# Mutating a minibinder against tetratricopeptide repeat protein 33

The starting design was a helical minibinder of 63 residues, set against tetratricopeptide repeat protein 33 isoform X2 from Pentapetalae. Every structure and binding outcome described here was computed, not measured.

Target sequence: MKMTWKKNAGDSKNKTRKRPISFNPNLPFEDLNSSSDTNTTAAKMKEGESRGNDDVSKKGTTSSDEEDEKRRNLAQDFEAQGNRLAEEAKYREALGKWESAITLMPERAILHEQKAQVLLELGEAWNALKAATRATELEPRWAEAWVTLGRAQLNYGEPDCAIESFDKALALKVFNLSLL

Starting binder: SKLSEREKRLYLEIIKAKPEIAKEIEDVMAIEDKEERKKEFRKIMRENRGVDPAVMERFLSSS

Here is the predicted structure of the unmutated complex.
Amino acid sequence: MKMTWKKNAGDSKNKTRKRPISFNPNLPFEDLNSSSDTNTTAAKMKEGESRGNDDVSKKGTTSSDEEDEKRRNLAQDFEAQGNRLAEEAKYREALGKWESAITLMPERAILHEQKAQVLLELGEAWNALKAATRATELEPRWAEAWVTLGRAQLNYGEPDCAIESFDKALALKVFNLSLL
Amino acid sequence: SKLSEREKRLYLEIIKAKPEIAKEIEDVMAIEDKEERKKEFRKIMRENRGVDPAVMERFLSSS
């Protein structure tokens, strides 16, 4: 699946993007609602009834669960802002929003992969390599992360490693298709 | 230190995508020492801000 905010195989850098968002739908956060209207009240059912941690807590377990939900929602908002900014080719601003999201949810692989792609557009191959590496560490079965790592390795100047990363991505795509 | 067939194909796809650096890439392909070849390739990539993602797409689609 191709990133829609990114220019297609750059024939012209003014080419308009067709789709606002076209990310791999198999990412862990793809299970979350797109939640444009949600204040997550629907997920709030009755979890306010303590979680039964009797021997430890600063204030109570329900307060911790609510803070986790607020943190997750805020991170998703920053991610959406970054995605929109990247679609507008405001790459430095997009990076800033994704960094805010990463501060809140550092294990969300899509943020690191999106950051790597924008860094490649900016010609910052070393920084893209670091971000793409993190994405493959977080989601080693995600083929697109390996494609992005291979691109970063190639642009940094490591063609042997790039070929290995591309071959990993191909093997993952073949395996995924065989599950049908 | 000899270029593998896959490395050679990758360099050729780069030349197709960016003909203006073809001479530099050809010079890199002629370097026998692998570490020196990589050092020179890295310099070319830095000076040109890498290559278009279409290189990867063509490399992956051509066997």
């Amino acid at each position: 699946m191709k990133m829609t905010w990114k220019k297609n195989a750059g024939d012209s850098k003014n080419k308009t993007r067709k789709r606002p968002i076209s990310f791999n739908p198999n990412l862990p956060f793809e299970d979350l609602n797109s939640s444009s209207d949600t204040n997550t009240t629907a997920a709030k059912m009755k979890e306010g009834e303590s979680r039964g941690n009797d021997d430890v807590s600063k204030k109570g377990t329900t307060s911790s669960d609510e803070e986790d939900e607020k943190r997750r929602n805020l991170a998703q908002d920053f991610e959406a802002q970054g995605n929109r900014l990247a679609e507008e080719a405001k790459y430095r601003e997009a990076l800033g929003k994704w960094e805010s999201a990463i501060t809140l949810m550092p294990e969300r692989a899509i943020l690191h992969e999106q950051k790597a792609q924008v860094l490649l557009e900016l010609g910052e191959a070393w920084n893209a390599l670091k971000a793409a590496t993190r994405a493959t560490e977080l989601e080693p079965r995600w083929a697109e992360a390996w494609v992005t790592l291979g691109r970063a390795q190639l642009n940094y100047g490591e063609p042997d490693c790039a070929i290995e990363s591309f071959d990993k991505a191909l093997a993952l795509k073949v395996f995924n298709l065989s599950l049908l | 230190s000899k270029l593998s067939e896959r490395e050679k194909r990758l360099y050729l796809e780069i030349i197709k995508a960016k003909p203006e650096i073809a001479k530099e890439i050809e010079d890199v392909m002629a370097i026998e020492d692998k570490e020196e070849r990589k050092k020179e390739f890295r310099k070319i990539m830095r000076e040109n801000r890498g290559v278009d993602p279409a290189v990867m797409e063509r490399f992956l689609s051509s066997s």

The binder sat along the target stretch from R151 to L170. Its helix 1 laid R6, E7 and L10 against target I163. Helix 3 covered target L154 to D160 using K34, F41, R42 and M45. In the following loop, V51 met target L154 and N155, while helix 4 brought P53, M56, F59 and L60 to the patch around target R151 and F166.

Each variant was made from the incumbent, the best design up to that point. Residues below belong to the binder unless marked as the target's.

## 1. E57->M

E57, in helix 4, had no stable contact with the target. E57->M yielded a binder predicted to grip more firmly than the starting design, and it became the incumbent. The methionine found no lasting partner either, so contacts did not explain the gain.

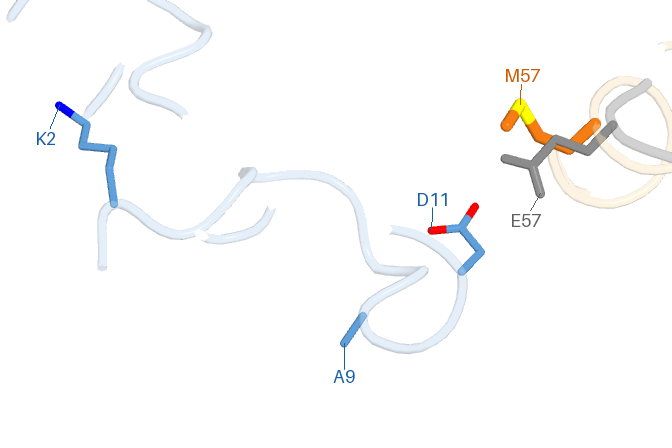
E57->M with target K2, A9 and D11, showing the old side chain in gray, the new in orange and target residues in blue. Here and below, any dashes link polar atoms that lie close in one sampled model; the text counts only contacts that most of the models share.

## 2. V51->A

Loop residue V51 rested against target L154 and made a backbone hydrogen bond to target N155. I'd call V51->A a heavy loser for predicted binding. Alanine kept both contacts, but the binder shifted and L60 lost target L170. Valine's branched side chain may have helped seat the loop and the following helix.

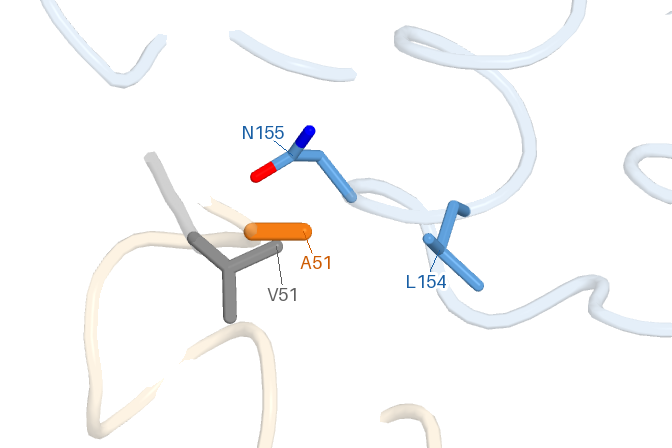
V51->A beside target L154 and N155.

## 3. G50->A/D52->Y/M57->Y

In the loop, G50 grazed target N155, while D52, like M57 in helix 4, had no regular partner. The prediction classed this variant as strongly affinity-reducing. It could not be placed reliably on the target. Losing glycine's backbone freedom or adding two bulky rings might have disturbed the fold.

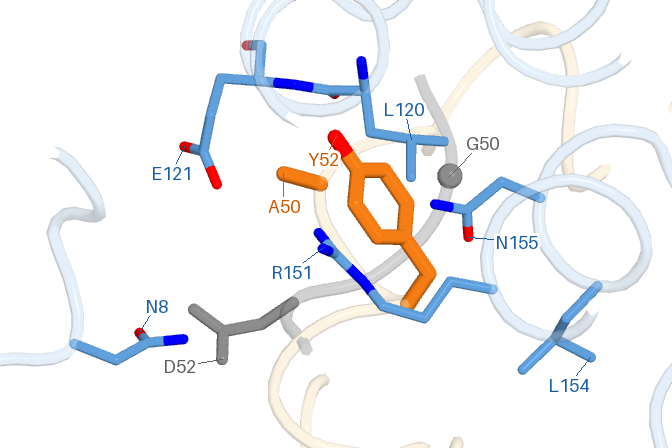
D52->Y/G50->A overlaid on the earlier pose, with target residues including R151, L154 and N155.

## 4. E7->W

E7, in helix 1, lay against target I163. E7->W yielded a binder expected to grip far less firmly than the incumbent. No dependable binding geometry emerged. Although isoleucine is a hydrophobic partner, tryptophan may simply have fitted this space poorly.

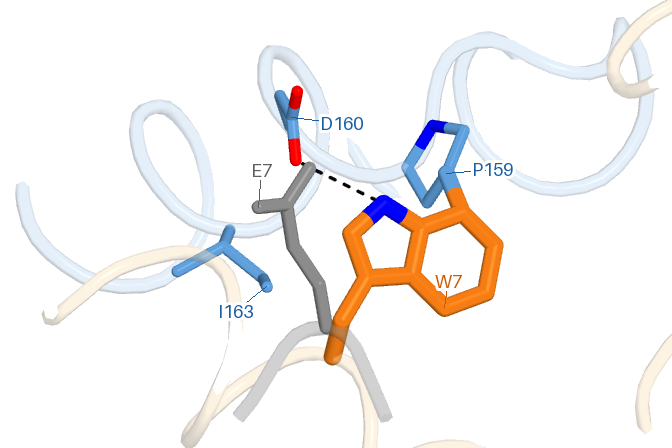
E7->W near target P159, D160 and I163.

## 5. F59->Y

F59, in helix 4, pressed against target I163 and F166. On the modelling, I'd call F59->Y a big loser for binding. Tyrosine retained target F166 but lost I163, suggesting that its polar hydroxyl was poorly accommodated in this hydrophobic patch.

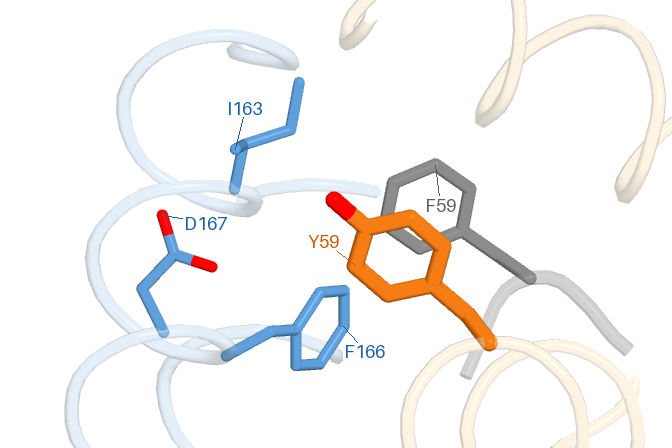
F59->Y with target I163, F166 and D167.

## 6. E7->D

This mutation shortened E7, which touched target I163, while preserving its charge. Its computed classification was sharply affinity-reducing, and the binder's placement was uncertain. With both tryptophan and aspartate faring badly, glutamate's particular reach and flexibility probably mattered beyond charge alone.

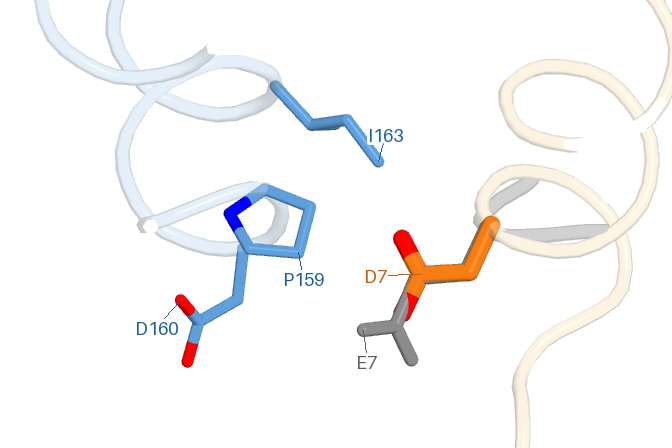
E7->D laid onto the earlier pose, beside target P159, D160 and I163.

## 7. K34->R/F41->G/R42->D

In helix 3, K34 formed a salt bridge with target D160, and F41 covered target L154, G157 and P159. R42 touched target Y156 and G157 and paired with target E158. The mutations yielded a far weaker predicted grip, with no trustworthy pose. Removing the ring and putting an acid near target E158 were both plausible causes.

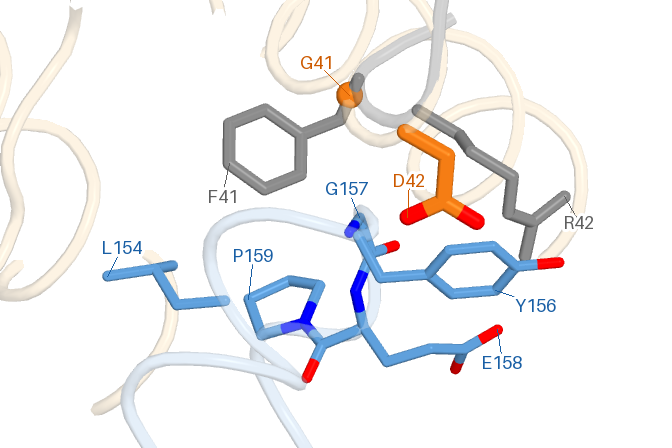
R42->D/F41->G superimposed on the earlier pose, with target L154 and Y156 through P159.

## 8. D52->V/A54->K/F59->L

Loop residue D52 and helix 4 residue A54 lacked persistent contacts, whereas F59 met target I163 and F166. I'd call this trio a major loser for expected binding. Its position on the target was unresolved. Leucine may have replaced the flat ring poorly, but the other mutations could equally have contributed.

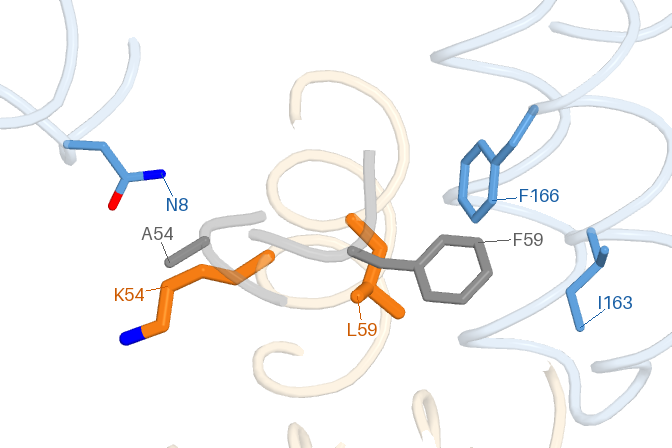
F59->L/A54->K on the earlier pose, with target N8, I163 and F166.

## 9. R42->V/V55->L/L60->V

R42 engaged target Y156, G157 and E158. In helix 4, V55 had no stable partner and L60 reached target V147, F166 and L170. The variant was classed as greatly reducing predicted affinity, and no credible pose was found. Valine cannot form a salt bridge at 42 and may have been too short at 60.

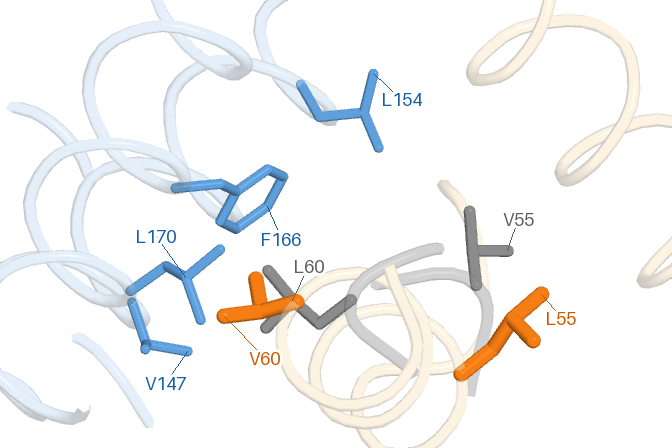
L60->V/V55->L with target V147, L154, F166 and L170.

## 10. R49->E

R49, in the loop, only brushed target L122 and G123. R49->E yielded a binder modelled to hold much less firmly than the incumbent, without a reliable placement. Such faint contacts hardly explained the loss, though reversing the charge might have caused repulsion from nearby target E121.

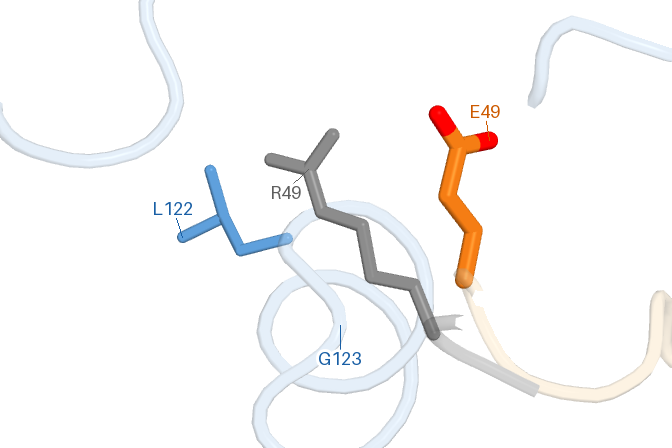
R49->E overlaid on the earlier pose, near target L122 and G123.

## 11. R6->V

R6, in helix 1, leaned on target I163 and formed a salt bridge with target D167. I'd call R6->V a severe loser for computed binding. The complex had no well-defined arrangement. Arginine offers both a long hydrocarbon stem and a positive tip, and short, neutral valine probably could not stand in for them.

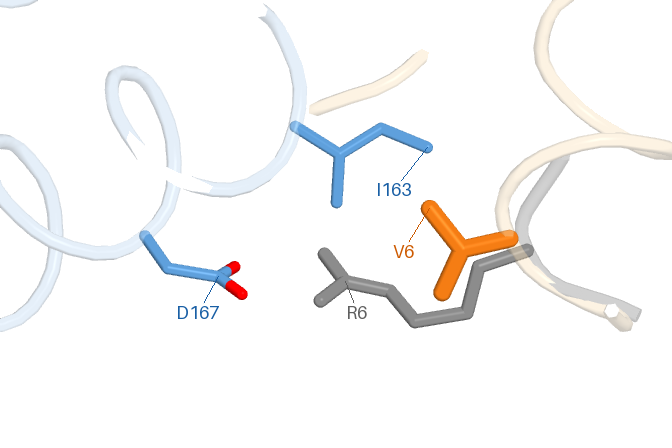
R6->V on the earlier pose, beside target I163 and D167.

## 12. F41->L/R42->P/M45->F

Along helix 3, F41 touched target L154, G157 and P159, R42 met target Y156 through E158, and M45 met target N155. The predicted classification was strongly affinity-reducing.

L41 lost target L154, which F45 picked up, and P42 lacked the salt bridge. The binder shifted, separating E7 from target I163 and M56 from target R151, and breaking V51's hydrogen bond. Proline may have distorted the helix, although its effect was not isolated.

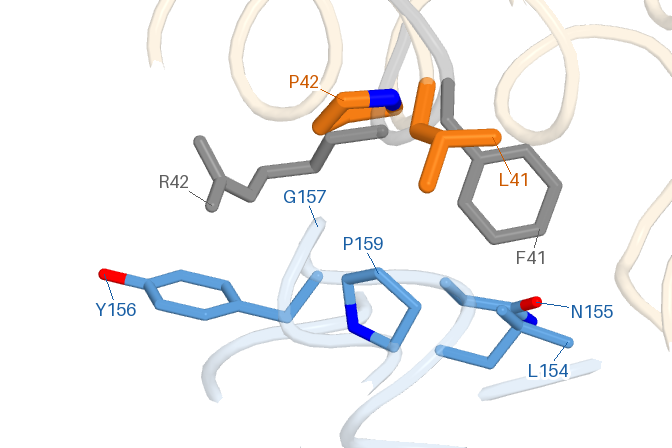
R42->P/F41->L with target L154 through G157 and P159, the old binder laid onto the new pose.

## 13. M56->A

M56, in helix 4, contacted target V147, R151 and F166. M56->A yielded a binder predicted to grip far more firmly, and it became the incumbent, retaining E57->M.

Alanine gave up target V147 but kept the other two partners. Meanwhile, R49 gained a hydrogen bond to the backbone of target L122 and settled against target G123. The smaller side chain probably let the neighbouring loop seat better, which illustrates how a mutation's benefit can appear elsewhere.

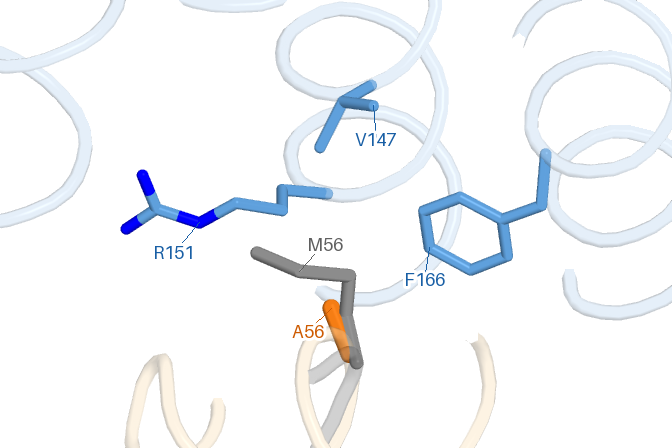
M56->A among target V147, R151 and F166.

## 14. K34->L/F41->L/L60->M

K34 paired with target D160, F41 covered target L154, G157 and P159, and L60 met target V147, F166 and L170. I'd call the combination a loser by a wide margin for predicted binding. No convincing pose resulted. Losing the lysine's charge or the aromatic ring could have loosened helix 3's hold.

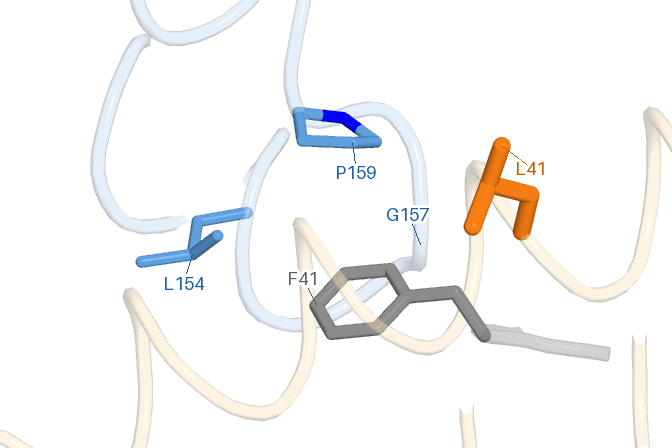
F41->L placed on the earlier pose, with target L154, G157 and P159.

## 15. R6->Y/K38->M/A56->E

R6 engaged target I163 and D167, K38 in helix 3 formed a salt bridge with target E158, and A56 touched target R151 and F166. The modelling classed this variant as affinity-reducing. The binder adopted a different pose, with M38 against target I163 and neither Y6 nor E56 holding a contact. The two lost salt bridges may have helped orient it.

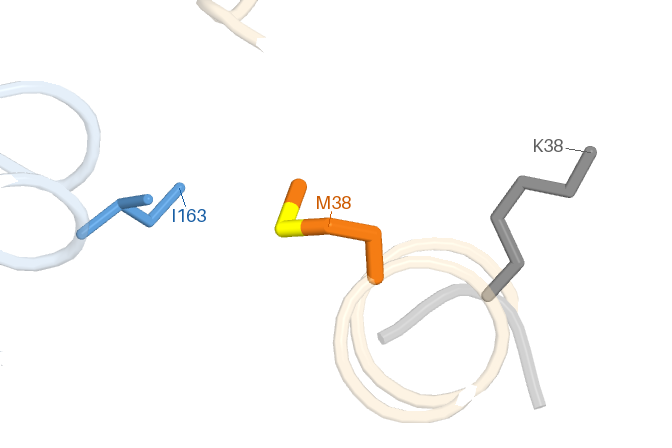
K38->M beside target I163, with the old binder overlaid on the new pose.

## 16. A17->V/L60->M/S61->A

A17 in helix 1 and S61 in helix 4 had no lasting partners, while L60 touched target V147, F166 and L170. I'd call this set a winner for predicted binding, and all three mutations joined the incumbent.

The pose shifted, M60 kept leucine's partners, and V17 and A61 still lacked steady contacts. Flexible methionine may have fitted better, or alanine may have steadied helix 4, but no single mutation could take the credit.

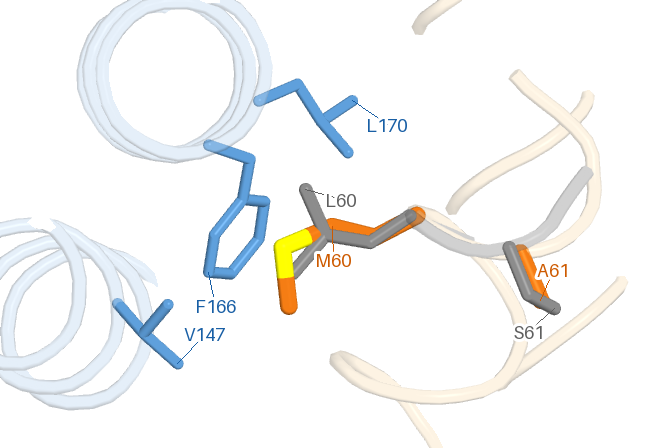
L60->M/S61->A with target V147, F166 and L170, the old binder superimposed on the new pose.

## 17. Y11->R/I14->L/P53->V

In helix 1, Y11 skimmed target P159 and I14 skimmed target L154, while P53 in helix 4 rested on target R151. These mutations yielded a binder expected to grip less firmly than the incumbent.

V53 kept its partner, but R11 and L14 had none. The binder shifted: R6 switched to target E164, R9 took over target D167, and K38 met target Y156. K34 lost target D160 and R42 lost target G157, and the new pairings apparently did not compensate.

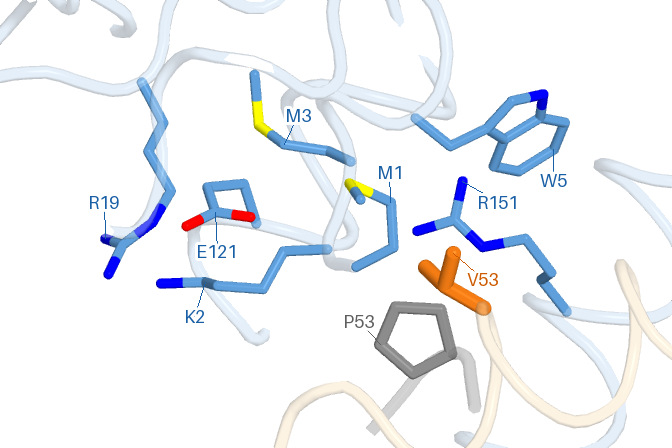
P53->V with target residues including W5, E121 and R151.

## 18. V51->A

This mutation returned on the updated incumbent, where V51 still touched target L154 and hydrogen-bonded to target N155. The computed classification was again strongly affinity-reducing. Alanine kept the backbone bond but lost target L154, while K38 gained target P159 and R42 hydrogen-bonded to the backbone of target Y156. Large losses in both backgrounds suggested that valine's bulk helped position the loop.

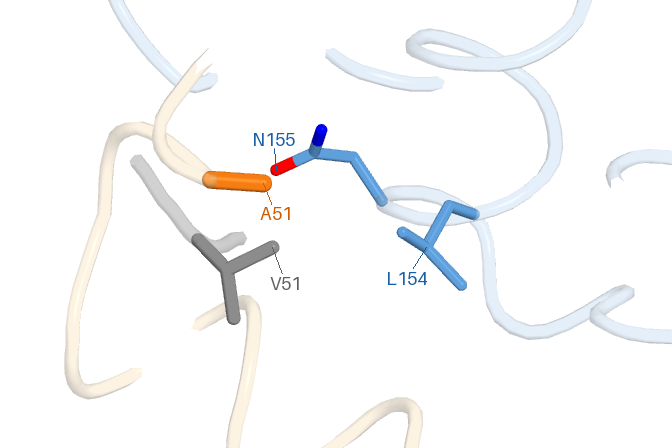
V51->A next to target L154 and N155.

## The resulting design and what the target wants

The best design was variant 16, carrying A17->V/M56->A/E57->M/L60->M/S61->A. It was predicted to bind far better than the start, with a confidently modelled interface.

Final binder: SKLSEREKRLYLEIIKVKPEIAKEIEDVMAIEDKEERKKEFRKIMRENRGVDPAVAMRFMASS

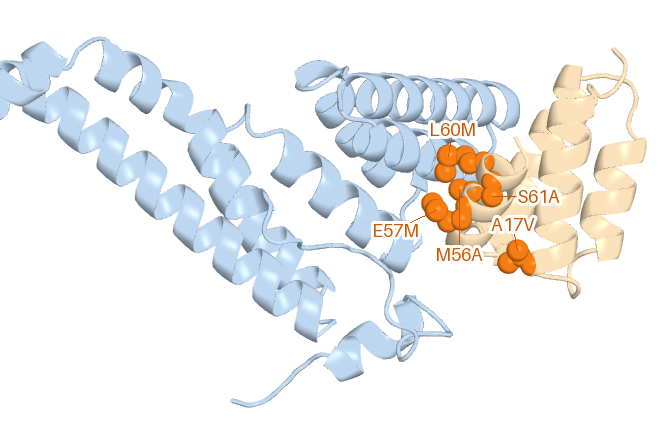
The whole final complex, with the target pale blue, the binder pale orange and side chains that differ from the start as orange spheres.

The predictions favored a closely fitted hydrophobic centre: L10, F41 and V51 around target L154, phenylalanine at 59 against target I163 and F166, and methionine or leucine at 60 reaching target V147, F166 and L170. At 56 they strongly preferred small alanine to methionine. Methionine at 57 also helped, for no evident reason.

Around that centre, they favored positive side chains facing the target's acids: R6 with target D167, K34 with target D160, and K38 and R42 with target E158. They also favored keeping glutamate at 7 and arginine at 49, which reached the target's backbone.

Single mutations argued against shrinking V51, adding a hydroxyl to F59, swapping E7 for tryptophan or aspartate, putting valine at 6, or reversing the charge at 49. The predictions also disfavored stripping helix 3 of its aromatic ring or positive charges, though that evidence came only from combined mutations.